Tuning a nanobody against a Streptomyces anti-sigma factor antagonist

The target is an anti-sigma factor antagonist from Streptomyces.

Target sequence: MTDTHGAARPGRLSIRHTAINGIRVVAVQGEIDHAVKDMLSEALLPCDGPVPLRTVVDLSGVTFMDSSGINVFVAAHQAANDDQGWLRIAGAQESVLRLLEIVGLDEVIGCHPTVDQALTA

Starting nanobody, numbered sequentially along the chain: EVQLVESGGGVVQPGRSLRLSCAASGFTTDIPITHWVRQAPGKGLEWIGNIRILDLTDYNPSLKSLVTISRDDSTNTLYLQMNSLRAEDTAIYYCARLEVYFNEGGFSPSEYWGKGTLVTVSS

Predicted complex (target, then binder):
Amino acid sequence: MTDTHGAARPGRLSIRHTAINGIRVVAVQGEIDHAVKDMLSEALLPCDGPVPLRTVVDLSGVTFMDSSGINVFVAAHQAANDDQGWLRIAGAQESVLRLLEIVGLDEVIGCHPTVDQALTA
Amino acid sequence: EVQLVESGGGVVQPGRSLRLSCAASGFTTDIPITHWVRQAPGKGLEWIGNIRILDLTDYNPSLKSLVTISRDDSTNTLYLQMNSLRAEDTAIYYCARLEVYFNEGGFSPSEYWGKGTLVTVSS
């Protein structure tokens, strides 16, 4: 798929998509907050995505996340599980991982140190 | 102003059930983590369990078969259902809410506590 860049994108977040053996890898770089919630949501909850949707979110480039990111991950997790897919998180930095642990999301979304580990979980 | 108010305490006979409520107001985050905790006379705090996002719950293993935590989002109220009450369940029961505040580069959790509701299990 060719990624088409139109007008300026928000400077705080960039997202790259790849696929490995039918698993979608979504690499996220920057800060996750309200300003980029819709962009993240569209990346993780595509209207025309495959069913079942199997996604690894690579958070290794994410330096900050607030409740906007949590809410998107909740929605994406529920949507994937409804259709026999899954969502896994890879590479969360210490502060982001601590947030995931405090809210309990790490108990339902697998959190892995690396993308390779998330792919083979 | 944030506020947590427990209710439903009182005197009950052993073997009976009791449902406690925790009404929350003034909180602004949409990812609440709320705990039930009790303190028997002369004892330290004992964690009962919590409720988190997606209605995920965890329970103190020693109490798991006797308690259920639930939430009613329409009234912003938590419940603690306790069954087969025993004399050792006499305690002040508190709800405690962990609020997560986001700041530059991170987050800061803060705890808020209600004043508690007394449950006395006595024949």
């Amino acid at each position: 798929m060719t990624d088409t860049h139109g007008a300026a994108r928000p400077g705080r977040l960039s997202i790259r998509h790849t696929a490995i053996n039918g698993i979608r890898v979504v690499a996220v770089q920057g800060e996750i907050d309200h300003a980029v919630k819709d962009m993240l949501s569209e990346a993780l909850l595509p209207c025309d995505g495959p069913v079942p949707l199997r996604t690894v979110v690579d958070l290794s480039g994410v330096t900050f996340m607030d409740s906007s990111g949590i809410n998107v991950f909740v929605a994406a997790h529920q949507a994937a599980n409804d259709d026999q897919g899954w969502l896994r998180i890879a590479g969360a930095q210490e502060s982001v991982l601590r947030l995931l642990e405090i809210v309990g999301l790490d108990e339902v979304i697998g959190c892995h140190p690396t993308v390779d580990q998330a792919l083979t979980a | 102003e944030v506020q947590l108010v427990e209710s439903g305490g009182g005197v009950v006979q052993p073997g009976r059930s009791l449902r406690l409520s925790c009404a929350a107001s003034g909180f602004t985050t949409d990812i609440p983590i709320t705990h039930w905790v009790r303190q028997a006379p002369g004892k330290g705090l004992e964690w009962i369990g919590n409720i988190r996002i997606l209605d995920l719950t965890d329970y103190n293993p020693s109490l798991k078969s006797l308690v259920t935590i639930s939430r009613d989002d329409s009234t912003n109220t938590l419940y603690l259902q306790m069954n087969s009450l025993r004399a050792e369940d006499t305690a002040i029961y508190y709800c405690a809410r962990l609020e997560v505040y986001f700041n530059e580069g991170g987050f800061s959790p803060s705890e808020y506590w209600g004043k508690g509701t007394l449950v006395t299990v006595s024949s």

All structures and binding effects here are computed predictions, not laboratory measurements.

Problem: Should F to M at position 102, in the binder's CDR3 loop, go into affinity maturation?

Solution: No; it is predicted to undermine binding severely. Binder F102 rests against target F64, M65, D66, S67 and L99, whereas the methionine variant has no reliable placement. A flexible chain probably cannot stand in for the broad, flat ring. The starting sequence remains the working design.

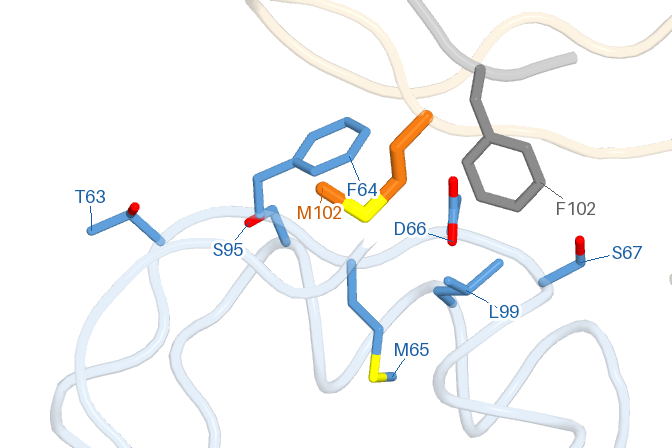
F to M at binder position 102, with the old side chain gray, the new one orange, and target residues including F64, S67 and L99 blue. Only one of the repeated predictions is pictured each time, with dashes for its possible hydrogen bonds; only those that persist from model to model count as bonds in the text.

Problem: What does R to Q at binder position 52, in CDR2, mean for target engagement?

Solution: Much weaker predicted engagement, so arginine stays. Binder R52 forms a salt bridge with target E107. Glutamine is polar but uncharged, which may explain why no convincing complex emerges.

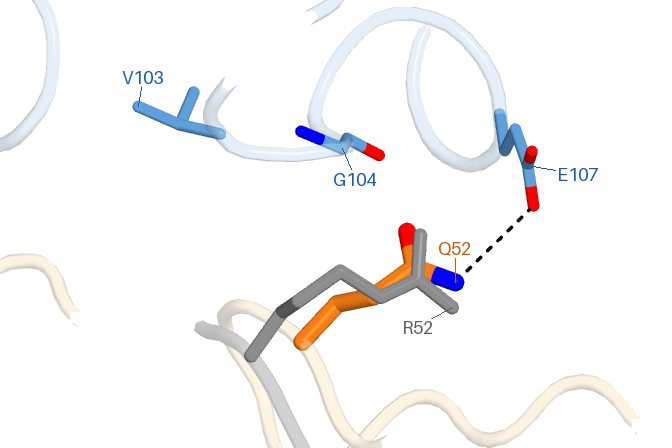
R to Q at binder position 52, near target V103, G104 and E107.

Problem: In what direction, if any, would F to K at binder position 102 move binding?

Solution: Sharply downward in the prediction. Lysine puts a charge where the ring meets the nonpolar target residues F64 and L99, a likely mismatch. The binder's placement becomes uncertain, and the replacement is dropped.

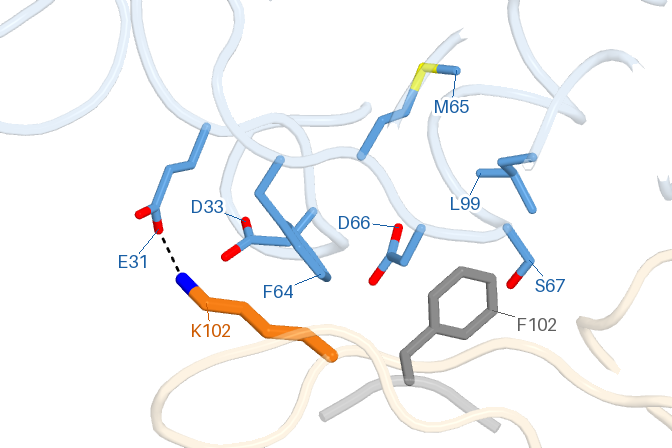
F to K at binder position 102, with target residues including F64, D66 and L99.

Problem: Is the effect of F to Y at binder position 102 on affinity positive, negative, or null?

Solution: Strongly negative, as modelled. Tyrosine adds only a hydroxyl, yet the variant has no dependable bound arrangement. The site around target F64 and L99 may lack room for that group, or a partner for it once buried. Phenylalanine stays.

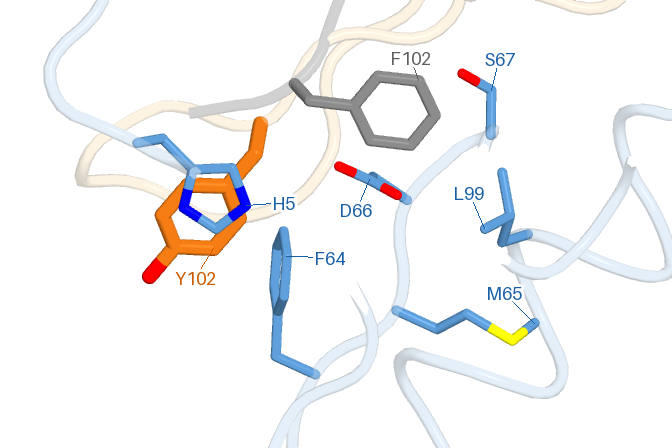
F to Y at binder position 102, with target residues including F64, M65 and L99.

Problem: Does R to S at binder position 52 improve, impair, or maintain binding?

Solution: It is expected to impair binding greatly and is set aside. Short, neutral serine cannot reproduce the salt bridge to target E107, a plausible reason why the binder finds no clear position.

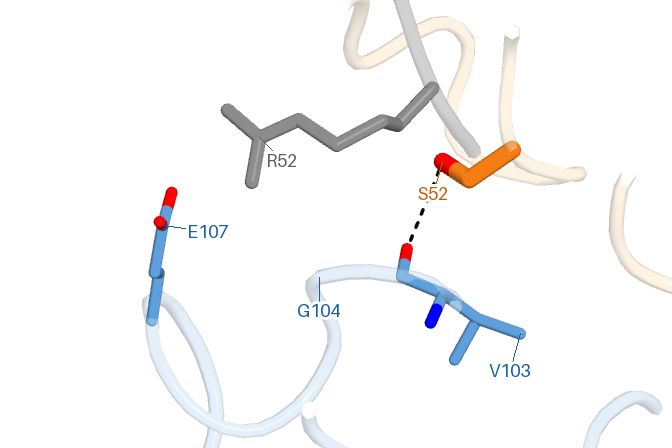
R to S at binder position 52, near target V103, G104 and E107.

Problem: Should L to E at binder position 98, in CDR3, be carried forward?

Solution: No; predicted binding falls. Binder L98 only grazes target I102, but with glutamate the complex cannot be modelled with confidence. Holding a charge near a nonpolar surface may cost more than that light contact suggests.

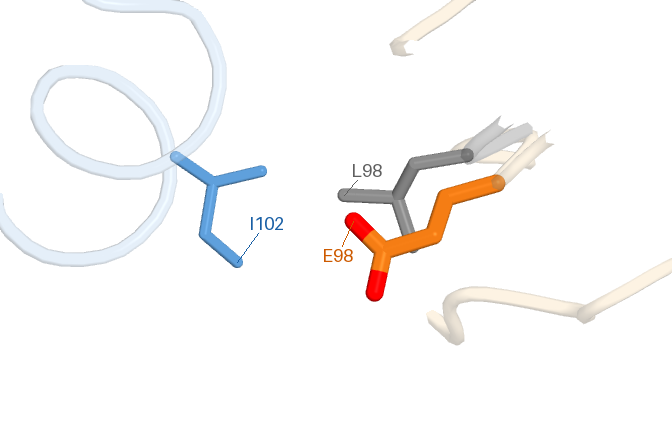
L to E at binder position 98, beside target I102.

Problem: What consequence does L to K at binder position 98 have for engagement?

Solution: Weaker computed engagement, so leucine stays. Its light touch on target I102 disappears, and lysine makes no lasting target contact. Since both charges fare worse, the position probably prefers a nonpolar side chain.

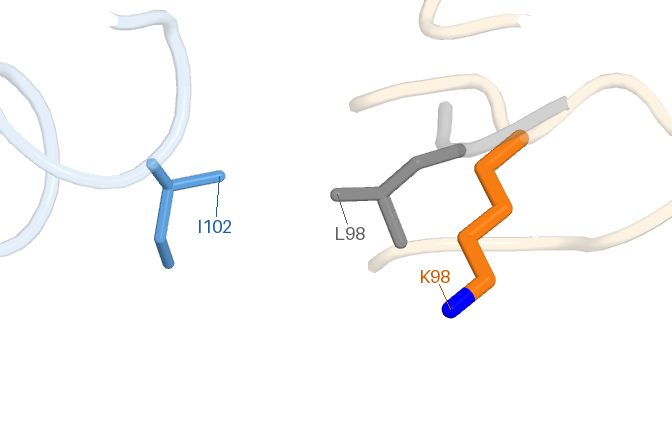
L to K at binder position 98, beside target I102.

Problem: Which way, if any, would G to F at binder position 106, in CDR3, move binding?

Solution: Downward, by prediction. Binder G106 brushes target F64, and adding a ring leaves the binding geometry unresolved. The ring may crowd the site, or the loop may need glycine's backbone freedom. Glycine is retained.

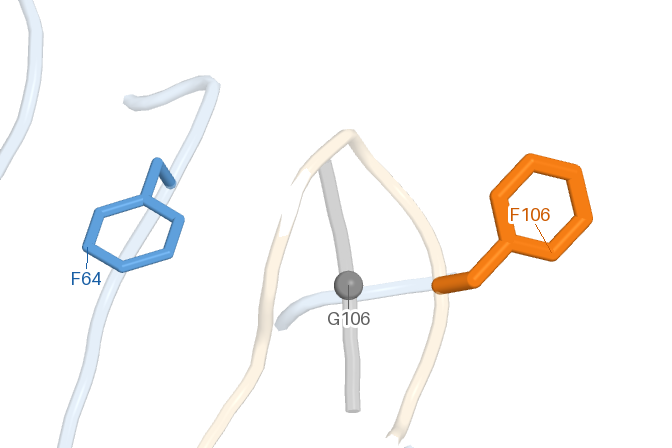
G to F at binder position 106, beside target F64.

Problem: Is V to W at binder position 100, in CDR3, positive, negative, or null for affinity?

Solution: Negative, with a large predicted loss. Binder V100 just reaches target L99 and I102, while the tryptophan variant has no trustworthy fit. Its double ring is probably too bulky for the space, and the working design is unchanged.

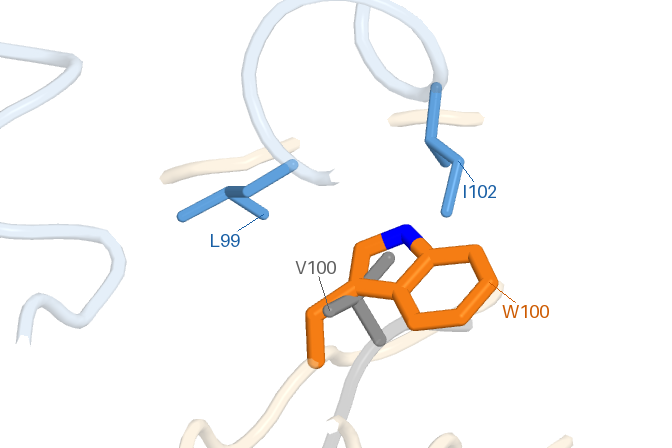
V to W at binder position 100, near target L99 and I102.

Problem: Is L to I at binder position 54, in CDR2, likely to improve, impair, or maintain binding?

Solution: It is expected to roughly maintain it. Leucine lies against target V74 and Q78, whereas isoleucine keeps only V74. This suggests that the nonpolar contact is sufficient here. With no clear gain, leucine stays.

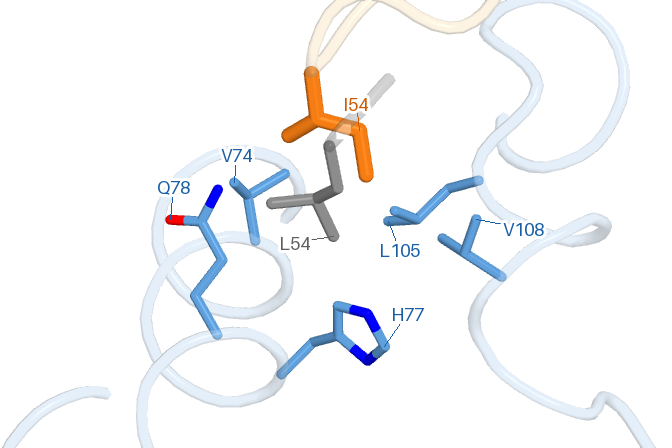
L to I at binder position 54, with target residues including V74, H77 and Q78.

Problem: Should R to D at binder position 52 go into affinity maturation?

Solution: No; computed binding drops steeply. Aspartate replaces the positive partner of target E107 with a negative group, probably turning attraction into repulsion. No reliable bound structure results.

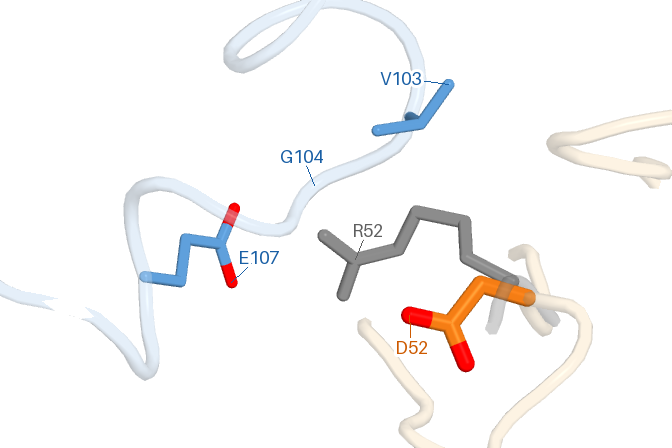
R to D at binder position 52, with the variant overlaid on the earlier design's pose near target V103, G104 and E107.

Problem: What does V to I at binder position 100 do to target engagement?

Solution: It gives much stronger predicted engagement. Where valine only skims target L99 and I102, isoleucine settles against both, and binder I53 gains contact with target V103. One extra carbon seems to fill a small nonpolar gap that tryptophan would overfill. This variant becomes the working design.

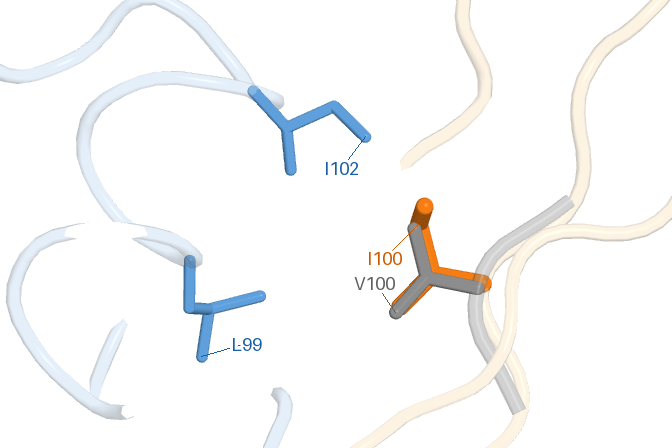
V to I at binder position 100, near target L99 and I102.

Problem: In what direction, if any, would R to K at binder position 52 move binding?

Solution: Predicted binding stays about level. Lysine preserves the salt bridge to target E107, while binder I53 trades target V103 for V74. Set beside glutamine, serine and aspartate, this suggests that positive charge is what matters. The working design keeps arginine.

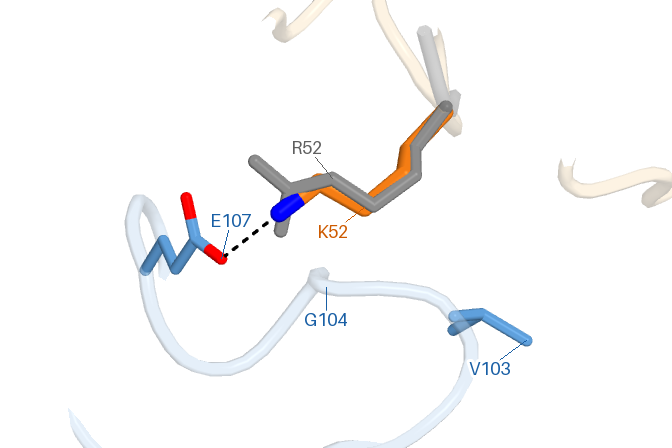
R to K at binder position 52, near target V103, G104 and E107.

Problem: Is the effect of T to D at binder position 34, in CDR1, positive, negative, or null?

Solution: Positive for modelled affinity. Neither threonine nor aspartate holds a consistent target contact, but binder R52 now leans on target V103, and binder I53 gains target V74. The effect may be an indirect adjustment of the loops, though the contacts do not show how. D34 joins I100 in the working design.

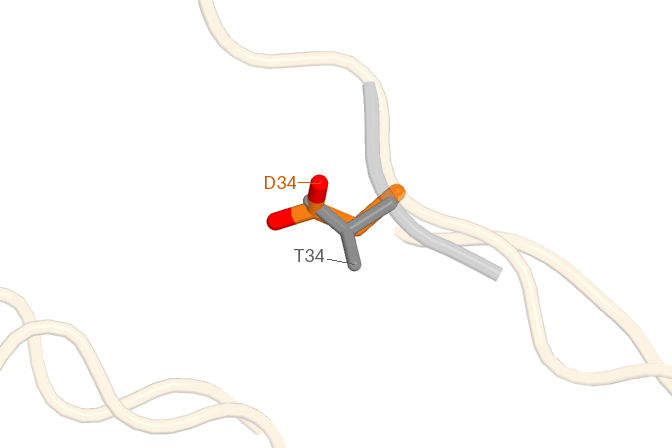
T to D at binder position 34, with no target residue close enough to draw.

Problem: With D34 now in the binder, does R to K at position 52 improve, impair, or maintain binding?

Solution: It is predicted to roughly maintain it. Lysine keeps both the salt bridge to target E107 and the packing against target V103. Binder I53 gains a backbone-to-backbone hydrogen bond with target V103, while binder L56 loses touch with target G104. These shifts may offset each other, and arginine stays.

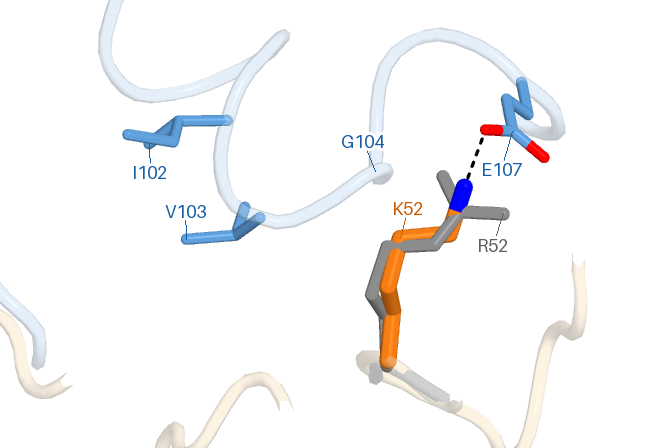
R to K at binder position 52, near target I102, V103, G104 and E107.

Problem: Should F to S at binder position 102 be carried forward?

Solution: No; it is expected to weaken binding greatly. In the working design, the ring covers target F64, D66, S67 and L99. Small, polar serine probably leaves that surface bare, and the binder can no longer be placed with confidence.

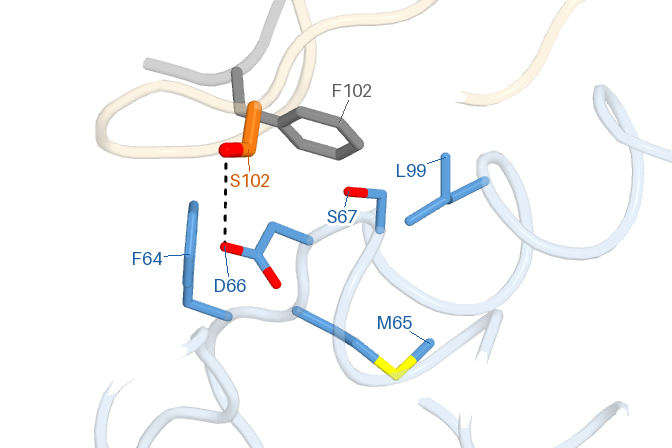
F to S at binder position 102, near target F64, M65, D66, S67 and L99.

Problem: What consequence does I to L at binder position 31, in CDR1, have for engagement?

Solution: Little or no predicted change. Both side chains sit against target S67 and I70. Leucine also reaches target V103, but binder I33 loses its own contact there, so the packing seems merely redistributed. Isoleucine stays.

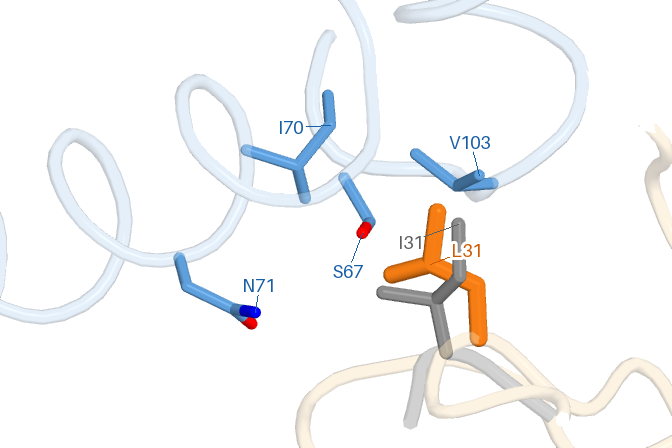
I to L at binder position 31, near target S67, I70, N71 and V103.

The best design overall carries V to I at position 100 and T to D at position 34. It is predicted to bind far better than the starting nanobody, although confidence in its modelled interface is only moderate.

Final sequence: EVQLVESGGGVVQPGRSLRLSCAASGFTTDIPIDHWVRQAPGKGLEWIGNIRILDLTDYNPSLKSLVTISRDDSTNTLYLQMNSLRAEDTAIYYCARLEIYFNEGGFSPSEYWGKGTLVTVSS

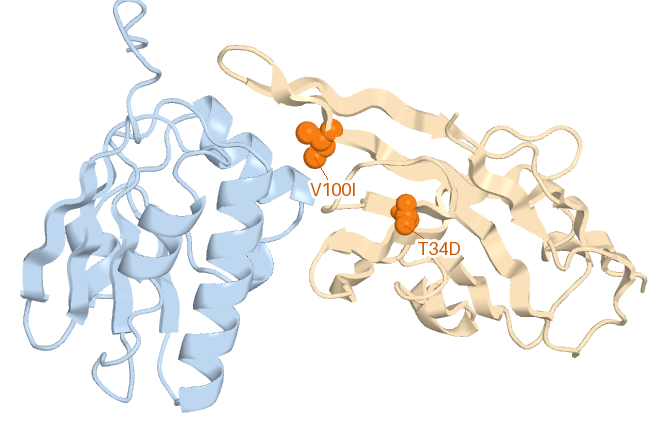
The final complex, with the target pale blue, the binder pale orange, and the changed binder side chains D34 and I100 as orange spheres.

Against this target, the predictions favor closely fitted nonpolar side chains together with a well-placed positive charge. Binder position 102 prefers phenylalanine, lying against target F64, D66, S67 and L99. Position 52 needs arginine or lysine opposite target E107. Position 100 does best with isoleucine, which touches target L99 in the final model. Aspartate at binder position 34 is favored too, apparently through an indirect effect.

Around these, binder L98 and F107 cover target I102, while binder I31, I33, I53, L54 and L56 spread over the surface that includes target I70, V74, V103, L105 and V108. Binder D30 hydrogen-bonds to target S67 and N71. Leucine and isoleucine serve about equally at binder positions 31 and 54, whereas the roles of 30, 33, 53, 56 and 107 rest on modelled contacts alone.

In the binder, the predictions argue against a neutral or acidic residue at 52, either charge at 98, tryptophan at 100, phenylalanine at 106, and replacing F102, even with something as similar as tyrosine.